Researcher: The target is a thioesterase family protein from Bacillales, possibly one domain of it: MPEVFATGYLVGLLEWACIQAINPHLDFPRELTLGTHINVSHEAATSPGLEVIVRVKLTKVDGRRLEFEVEANDGIEIISRGTHERFVVDAKRFSEKATSKVNG

The starting binder is a nanobody, numbered sequentially rather than by an antibody scheme: EVQLVESGGGVVQPGGSLRLSCAASGSDFSLYSVAWYRQAPGKQRELVALILGKTRSYSADSVKGRFTISRVNAKDTVYLQMNSLRPEDTALYYCYMGRLDTYPGPKYWGQGTLVTVSS

The predicted pose of the binder on its target:
């Protein structure tokens, strides 16, 4: 088997799907979201050329904090599920708390 | 002390409409995100609709196009306009507020108002 779909790329797709799901419901682009946590499995390998479909659902809000349930499918089986957390921020501010940012 | 009081629930036939209200007291309403959740018997509480400090709204897929959340900050009140009601919308509906400027921060729930959709 040649290449397989990398976990890092999967995480990016899940994050992107959450961003696209929420942006129409914000004062975008004045408001946008920063990822703050992701907890997902990568449960199966996916061959190159398969289309990965993601589904996301906003499940909780706590002030500006949003929690999503996420799932990915490669057309054959579920390959990922878990949760993703995003925080709504004002775009004018420089982001100090990006998803991956820990102590600068 | 912050209190949330819901009203406007009741019994309605399928296809009908209701408007829920949630009055907030004891805090500056504009400092909070506001939402409606619902809980049907034997089910987990689920998010129905949300406003994050602006008038633009989010509605869950199950109610998209039928329910609209709005807020009037001058009245410290959030509303849920529910149209084209279905029996599966039967639930206890809760108002929620969460502080926008801190995390973790104060969050508050109302006691709930019952909506029953039955013929």
């Amino acid at each position: 088997m040649p290449e397989v779909f990398a976990t890092g790329y999967l995480v990016g797709l899940l994050e992107w799907a959450c961003i696209q799901a929420i942006n129409p419901h914000l004062d975008f682009p004045r408001e946008l979201t920063l990822g703050t946590h992701i907890n997902v499995s990568h449960e199966a390998a996916t061959s190159p050329g398969l289309e990965v479909i993601v589904r996301v659902k906003l499940t909780k809000v706590d002030g500006r904090r949003l929690e999503f349930e996420v799932e990915a499918n490669d057309g054959i089986e579920i390959i990922s599920r878990g949760t993703h957390e995003r925080f709504v921020v004002d775009a004018k501010r420089f982001s100090e708390k990006a998803t991956s940012k820990v102590n600068g | 002390e912050v209190q949330l009081v819901e009203s406007g629930g009741g019994v309605v036939q399928p296809g009908g409409s209701l408007r829920l209200s949630c009055a907030a007291s004891g805090s500056d309403f504009s400092l909070y995100s506001v939402a409606w959740y619902r809980q049907a018997p034997g089910k987990q509480r689920e998010l129905v609709a949300l406003i994050l400090g602006k008038t633009r709204s989010y509605s869950a897929d199950s109610v998209k196009g039928r329910f609209t959340i709005s807020r009037v900050n001058a009245k410290d009140t959030v509303y849920l306009q529910m149209n084209s009601l279905r029996p599966e919308d039967t639930a206890l509906y809760y108002c929620y507020m969460g502080r926008l400027d801190t995390y973790p921060g104060p969050k508050y729930w109302g006691q709930g108002t019952l909506v029953t959709v039955s013929s």

Where does it sit?

Modeller: Along the target's strand from Leu58 to Asp62, the turn at Gly63 and Arg64, and a loop around His25, with Glu31, Arg65, Leu66 and Phe87 nearby. All structures and effects here are predictions, with no binding measurements behind them. Mutations are always in the nanobody, and each variant is compared with the baseline, the best design so far.

Researcher: Tyr96 in CDR3 rests against the target's Val61 and hydrogen-bonds to its backbone. What does Tyr96Gly do?

Modeller: It is predicted to be deleterious, and the nanobody has no reliable placement. Glycine probably leaves a gap where the ring and hydroxyl reached the strand.

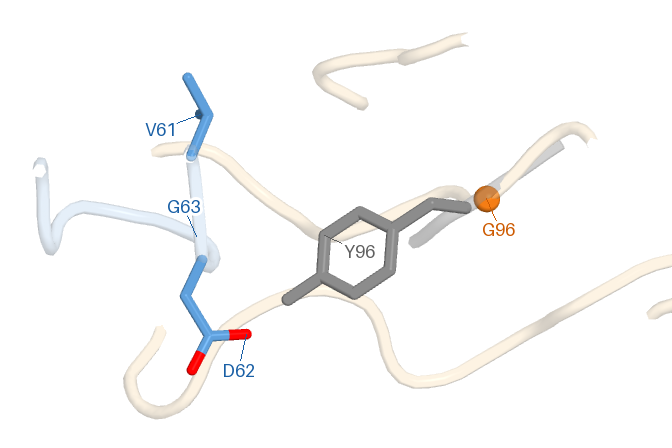
Tyr96Gly near the target's Val61, Asp62 and Gly63, with the old side chain gray, the new one orange and target residues blue. Each close-up shows one of several predicted models, with close polar atoms joined by dashes; the text follows the consensus of the predictions, so the two can differ.

Researcher: In CDR2, Arg56 contacts the target's His25 and Leu26, and Ser57's backbone bonds to His25. In CDR3, Leu100 lies against the target's Gly63 and Arg64. What about Arg56Lys/Ser57Pro/Leu100Tyr?

Modeller: The predicted effect is positive, making this the baseline. Tyr100 keeps a backbone bond to the target's Arg64 and reaches Glu31 with a hydrogen bond. Pro57 retains the His25 bond, while Lys56 only grazes the loop. The nanobody's Thr55 gains a bond to His25, and its Ser33 lets go of Gly63. Tyrosine's reach may help, but the three mutations share the credit.

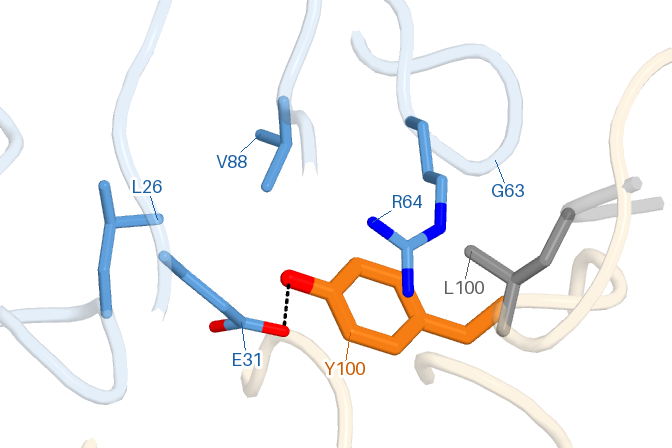
Leu100Tyr with the target's Glu31, Gly63 and Arg64.

Researcher: Consider Gly98Ala/Tyr100Asp/Tyr103Leu. Gly98 skims the target's Gly63, Tyr100 meets Glu31 and Arg64, and Tyr103 covers Asp62, Arg65 and Phe87.

Modeller: That is predicted to be strongly deleterious, with no trustworthy arrangement of the complex. Two contacting rings disappear, and aspartate may repel the target's Glu31, though the causes cannot be separated.

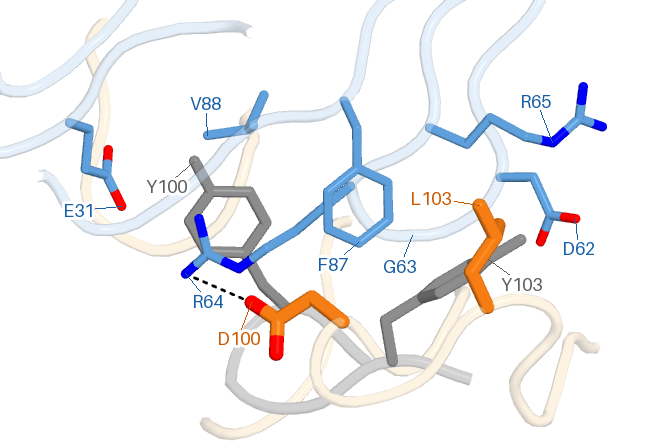
Tyr100Asp and Tyr103Leu among the target's Glu31, Asp62, Arg64, Arg65 and Phe87.

Researcher: Leu50 in CDR2 touches the target's Val61, Tyr58 lies against His25 and Leu58, and Tyr96 bonds to Val61's backbone. How does Leu50Phe/Tyr58Leu/Tyr96Leu fare?

Modeller: The predicted effect is strongly negative, and the docking becomes uncertain. Leucine cannot make Tyr96's hydrogen bond, and exchanging rings and branched side chains may spoil the fit along the strand. Any of the three could contribute.

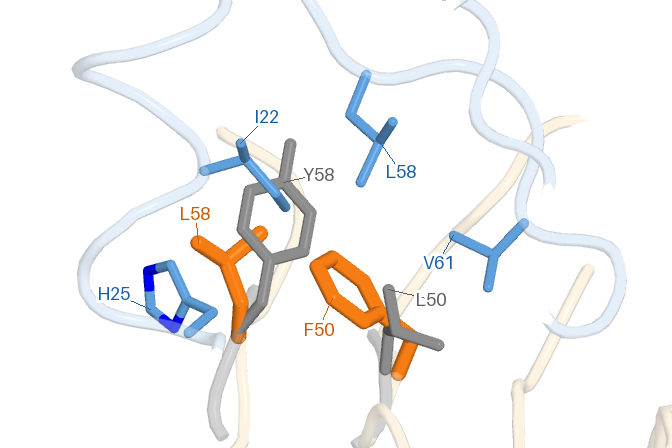
Leu50Phe and Tyr58Leu beside the target's Ile22, His25, Leu58 and Val61.

Researcher: And Gly98Leu alone, where glycine just brushes the target's Gly63?

Modeller: It is predicted to be highly deleterious, leaving no dependable binding mode. A bulky nonpolar side chain probably sits poorly against the polar backbone of this turn.

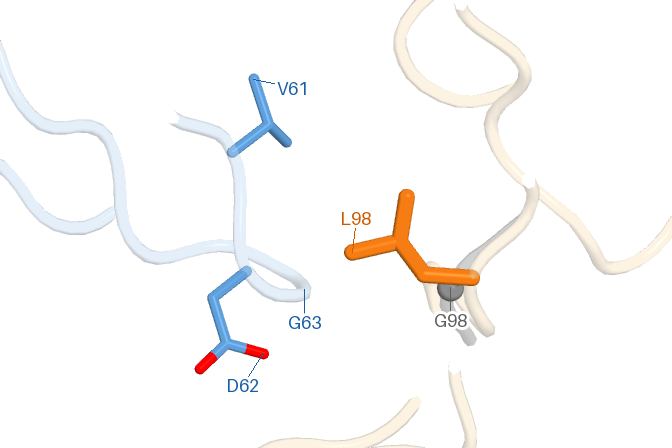
Gly98Leu near the target's Val61, Asp62 and Gly63.

Researcher: Thr55 in CDR2 lies along the target's His25 to Asp27, Tyr100 bonds to Glu31, and CDR3's Lys107 forms a salt bridge with Asp62. What about Thr55Ser/Tyr100Pro/Lys107Ser?

Modeller: The predicted effect is negative. Ser55 hydrogen-bonds to the target's His25, Asp27 and Glu31, but Pro100 keeps only the backbone bond to Arg64, and Ser107 hardly reaches Asp62. The new bonds apparently cannot offset the lost ring and salt bridge.

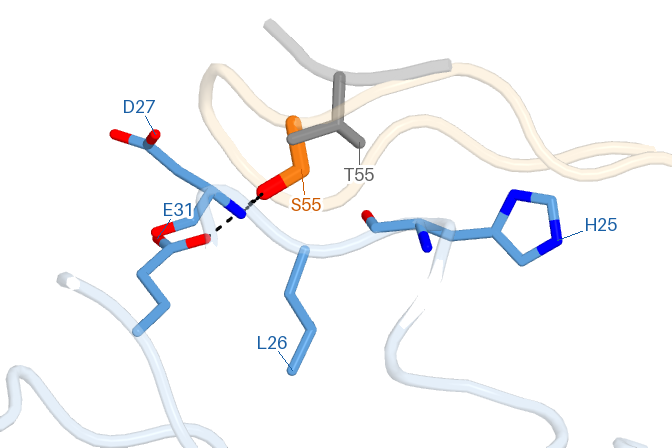
Thr55Ser with the target's His25, Leu26, Asp27 and Glu31.

Researcher: Thr55 also bonds to the backbone of the target's His25. What happens with Thr55Arg?

Modeller: This mutation is predicted to be beneficial and enters the baseline. Arginine gives up that bond but still lies along the target's loop, and it forms a salt bridge with Glu31. The charge pairing seems to outweigh having the target's positive Arg64 close by.

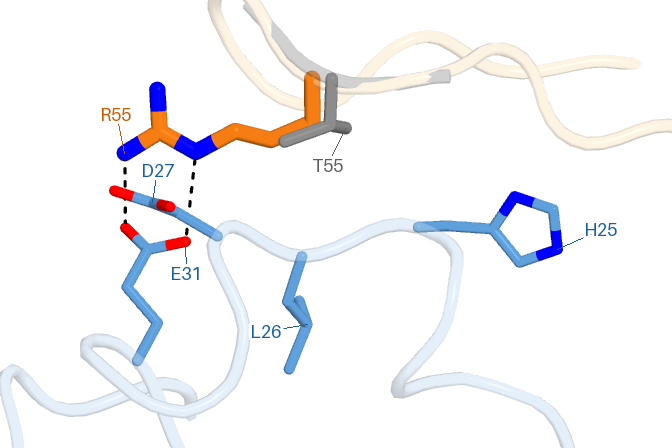
Thr55Arg with the target's His25, Leu26, Asp27 and Glu31.

Researcher: Tyr100Leu restores the starting residue, replacing a tyrosine that bonds to the target's Glu31 and leans on Arg64. The result?

Modeller: A large negative effect is predicted, and the placement turns unreliable. Leucine served in the starting design, but this baseline seems to depend on tyrosine's ring and hydroxyl.

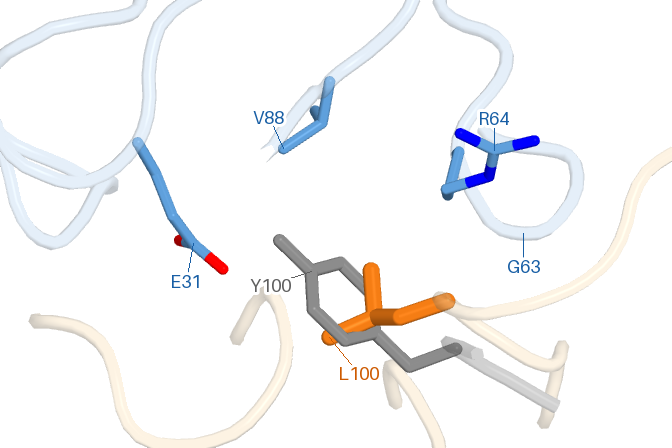
Tyr100Leu near the target's Glu31, Gly63, Arg64 and Val88.

Researcher: Leu52 in CDR2 contacts the target's Leu66, Arg55 pairs with Glu31, and Asp101 in CDR3 grazes Arg64. What does Leu52Asn/Arg55Lys/Asp101Tyr do?

Modeller: Together they are predicted to be strongly deleterious, and no convincing complex emerges. Asparagine may be too polar beside the target's Leu66, and lysine is shorter than arginine, but neither is examined alone.

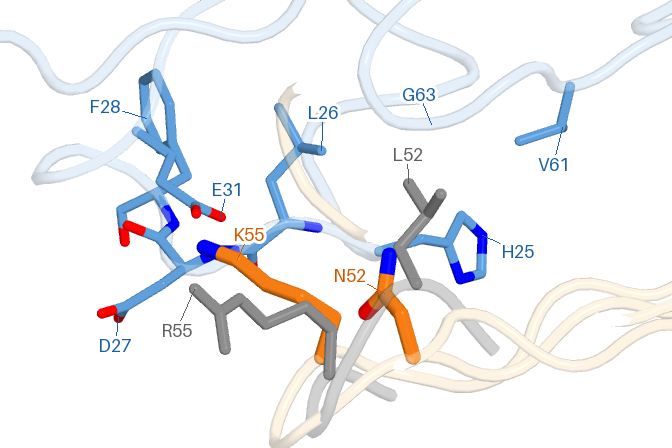
Leu52Asn and Arg55Lys, overlaid on the earlier design's pose, near the target's His25, Leu26, Glu31 and Val61.

Researcher: Tyr96 still bonds to the backbone of the target's Val61. How about Tyr96Arg?

Modeller: The predicted effect is negative. Arg96 makes only glancing contact with the target's Val61 and Asp62, and the nanobody's framework Leu47 loses touch with Thr59. Arginine can donate hydrogen bonds, but its flexible chain apparently does not position one as the ring does.

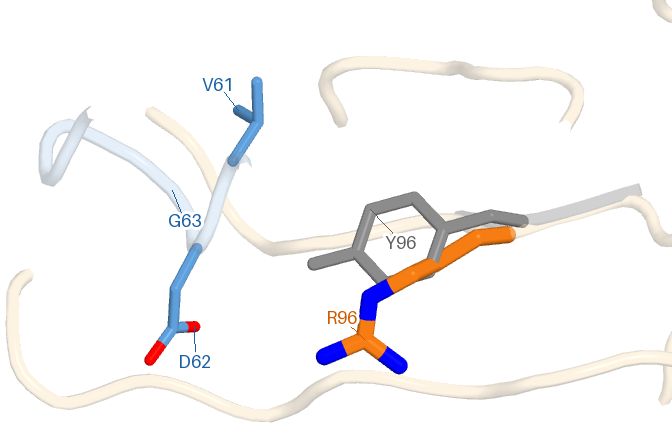
Tyr96Arg near the target's Val61, Asp62 and Gly63.

Researcher: Gly98 has no lasting target contact in this baseline. What about Gly98Ser?

Modeller: It is predicted to be beneficial and is carried forward. Serine hydrogen-bonds to the backbone of the target's Gly63. Compared with leucine, a compact polar group seems to suit this turn.

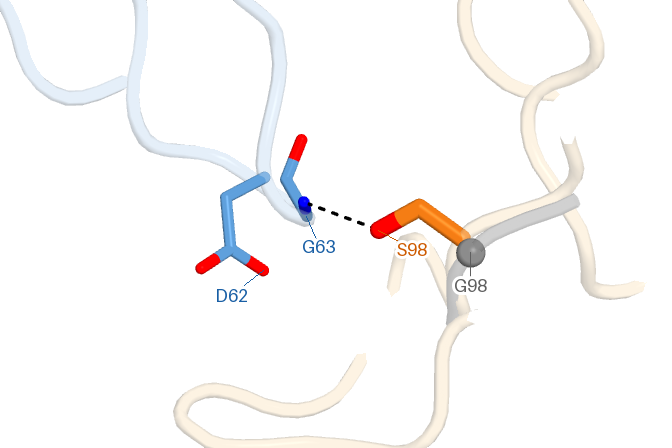
Gly98Ser beside the target's Asp62 and Gly63.

Researcher: Lys54 in CDR2 has no persistent target contact at this stage. Does Lys54Arg change anything?

Modeller: It is predicted to be neutral, so the baseline stands. Arginine keeps the charge and finds no steady partner either.

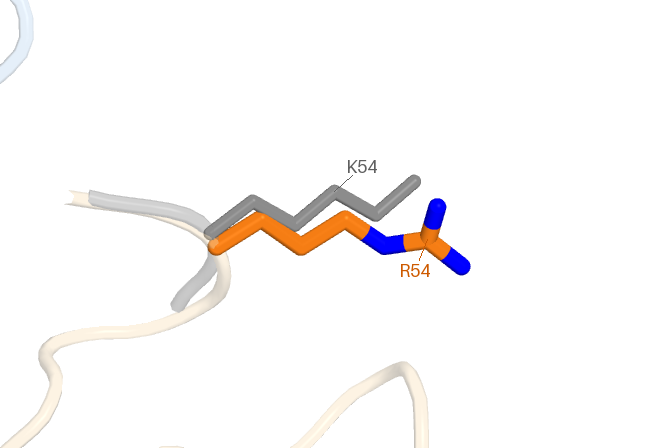
Lys54Arg, with no target residue near enough to draw.

Researcher: Take Lys56Thr/Asp101Glu/Lys107Arg. Lys56 skims the target's Pro24 and His25, Asp101 brushes Arg64, and Lys107 pairs with Asp62.

Modeller: The predicted effect is neutral, and these are not kept. Thr56 makes a backbone bond to the target's His25, Glu101 forms a salt bridge with Arg64, and Arg107 preserves the Asp62 pairing. The contacts do not explain why nothing is gained.

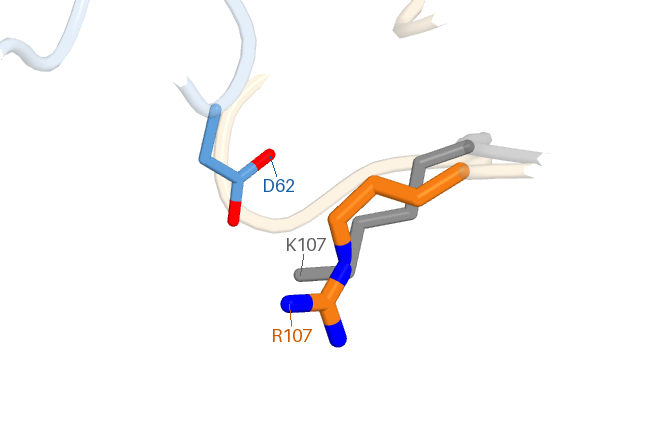
Lys107Arg beside the target's Asp62.

Researcher: Leu52 touches the target's Leu66, while Arg99 and Asp101 lightly meet Gly63 and Arg64, respectively. What about Leu52Phe/Arg99Lys/Asp101Gln?

Modeller: This variant is predicted to be neutral, leaving the baseline unchanged. Phe52 spreads across the target's Ile22, His25, Leu26, Val61 and Leu66, while Lys99 and Gln101 stay peripheral. The nanobody's Thr102 gains a backbone bond to Arg64, but Tyr100 stops leaning on that residue and Tyr103 loses its bond to Arg65. Gains and losses may cancel.

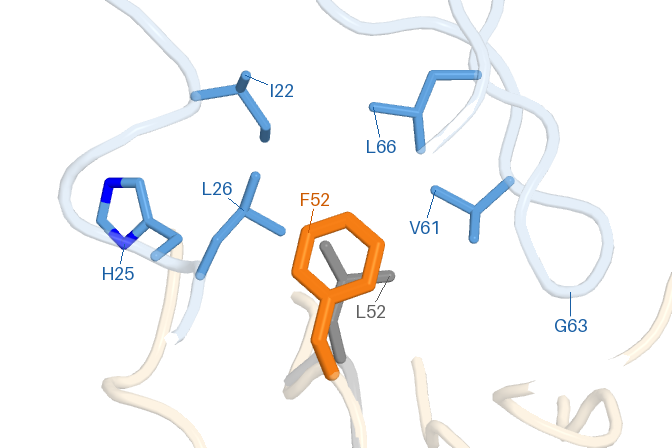
Leu52Phe among the target's Ile22, His25, Leu26, Val61 and Leu66.

Researcher: Ser98 bonds to the backbone of the target's Gly63, which Arg99 and Thr102 only brush. How does Ser98Asn/Arg99Ile/Thr102Leu fare?

Modeller: The predicted effect is positive, and all three join the baseline. Asn98 bonds to the backbone of the target's Val61 and rests against Asp62, while Ile99 and Leu102 make only light contact. Tyr100 gains a backbone-to-backbone bond with Arg64, although the nanobody's Tyr37 and Tyr103 lose their bonds to Val61 and Arg65. Asparagine's longer polar reach is a plausible cause, but it is not isolated.

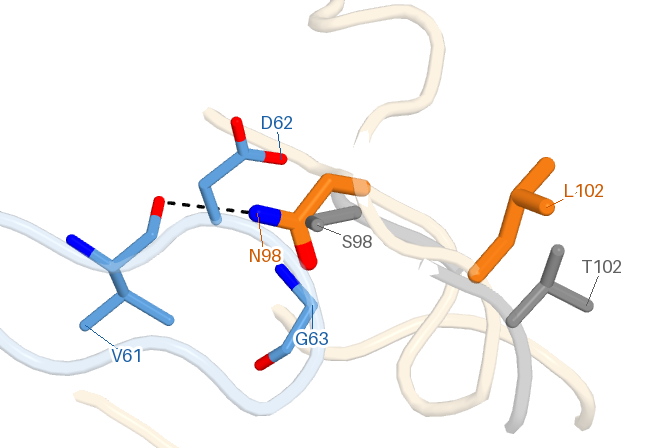
Ser98Asn and Thr102Leu near the target's Val61, Asp62 and Gly63.

Researcher: Tyr100 now bonds to the target's Glu31 and holds Arg64 through both backbone and side chain. What does Tyr100Ser do?

Modeller: It is predicted to be deleterious. Serine scarcely meets the target's Gly63 and Arg64, and a salt bridge that the baseline's Asp101 makes with Arg64 disappears too. A hydroxyl seems insufficient without the ring to carry it toward Glu31.

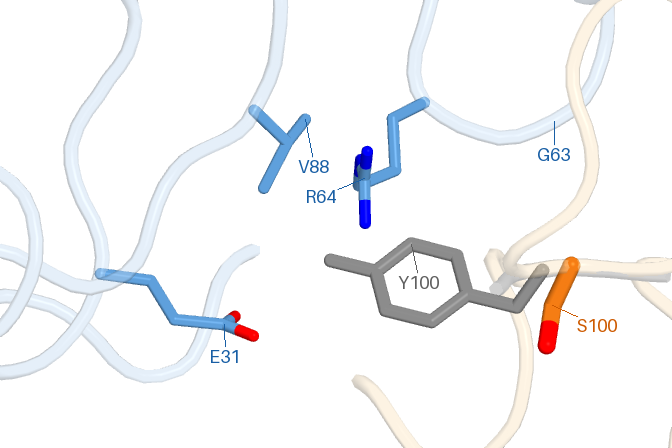
Tyr100Ser near the target's Glu31, Gly63, Arg64 and Val88.

Researcher: And Tyr96Pro, replacing the tyrosine bonded to the backbone of the target's Val61?

Modeller: The predicted effect is strongly negative. Proline has no stable target contact. The nanobody's Asn98 and Tyr100 lose their bonds to the backbones of Val61 and Arg64, although Tyr37 and Tyr103 regain their earlier bonds. Besides removing the hydroxyl, proline may distort the base of CDR3.

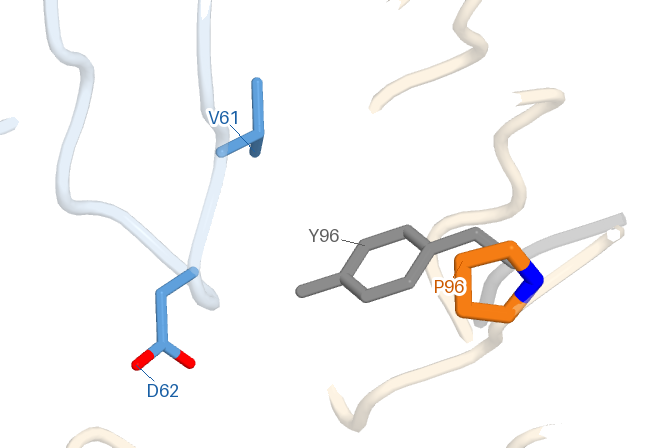
Tyr96Pro beside the target's Val61 and Asp62.

Researcher: Which design comes out best overall?

Modeller: The one carrying Thr55Arg/Arg56Lys/Ser57Pro/Gly98Asn/Arg99Ile/Leu100Tyr/Thr102Leu relative to the start. It is predicted to be far better than the starting nanobody, with a confidently modelled interface: EVQLVESGGGVVQPGGSLRLSCAASGSDFSLYSVAWYRQAPGKQRELVALILGKRKPYSADSVKGRFTISRVNAKDTVYLQMNSLRPEDTALYYCYMNIYDLYPGPKYWGQGTLVTVSS

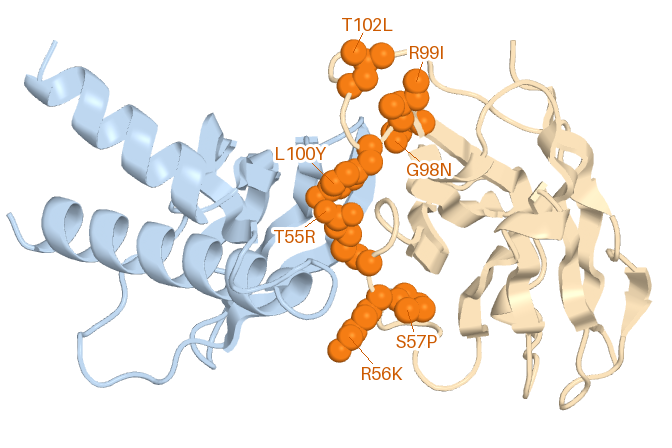
The whole final complex, with the target pale blue, the binder pale orange and side chains that differ from the start as orange spheres.

Researcher: So what does this target want from a binder?

Modeller: The predictions favor hydrogen bonds to the exposed backbone around its Val61 and Gly63, supplied by tyrosine at nanobody position 96 and a compact polar residue, serine or asparagine, at 98. At the target's Glu31 and Arg64, they favor Tyr100 and Arg55 in the binder, both long enough to reach Glu31, with Asp101 pairing with Arg64.

The favored design also keeps a positive charge at 107 for the target's Asp62, and Tyr103 over Arg65 and Phe87. Its Leu47, Leu50, Leu52 and Tyr58 cover the target's nonpolar Leu58, Val61 and Leu66, while Pro57's backbone holds His25. These roles rest on contacts and combined mutations, so they are less certain.

The predictions argue against replacing Tyr96 or Tyr100, and against nonpolar bulk at 98. Lysine and arginine do equally well at 54, and extra contacts elsewhere do not by themselves improve predicted binding.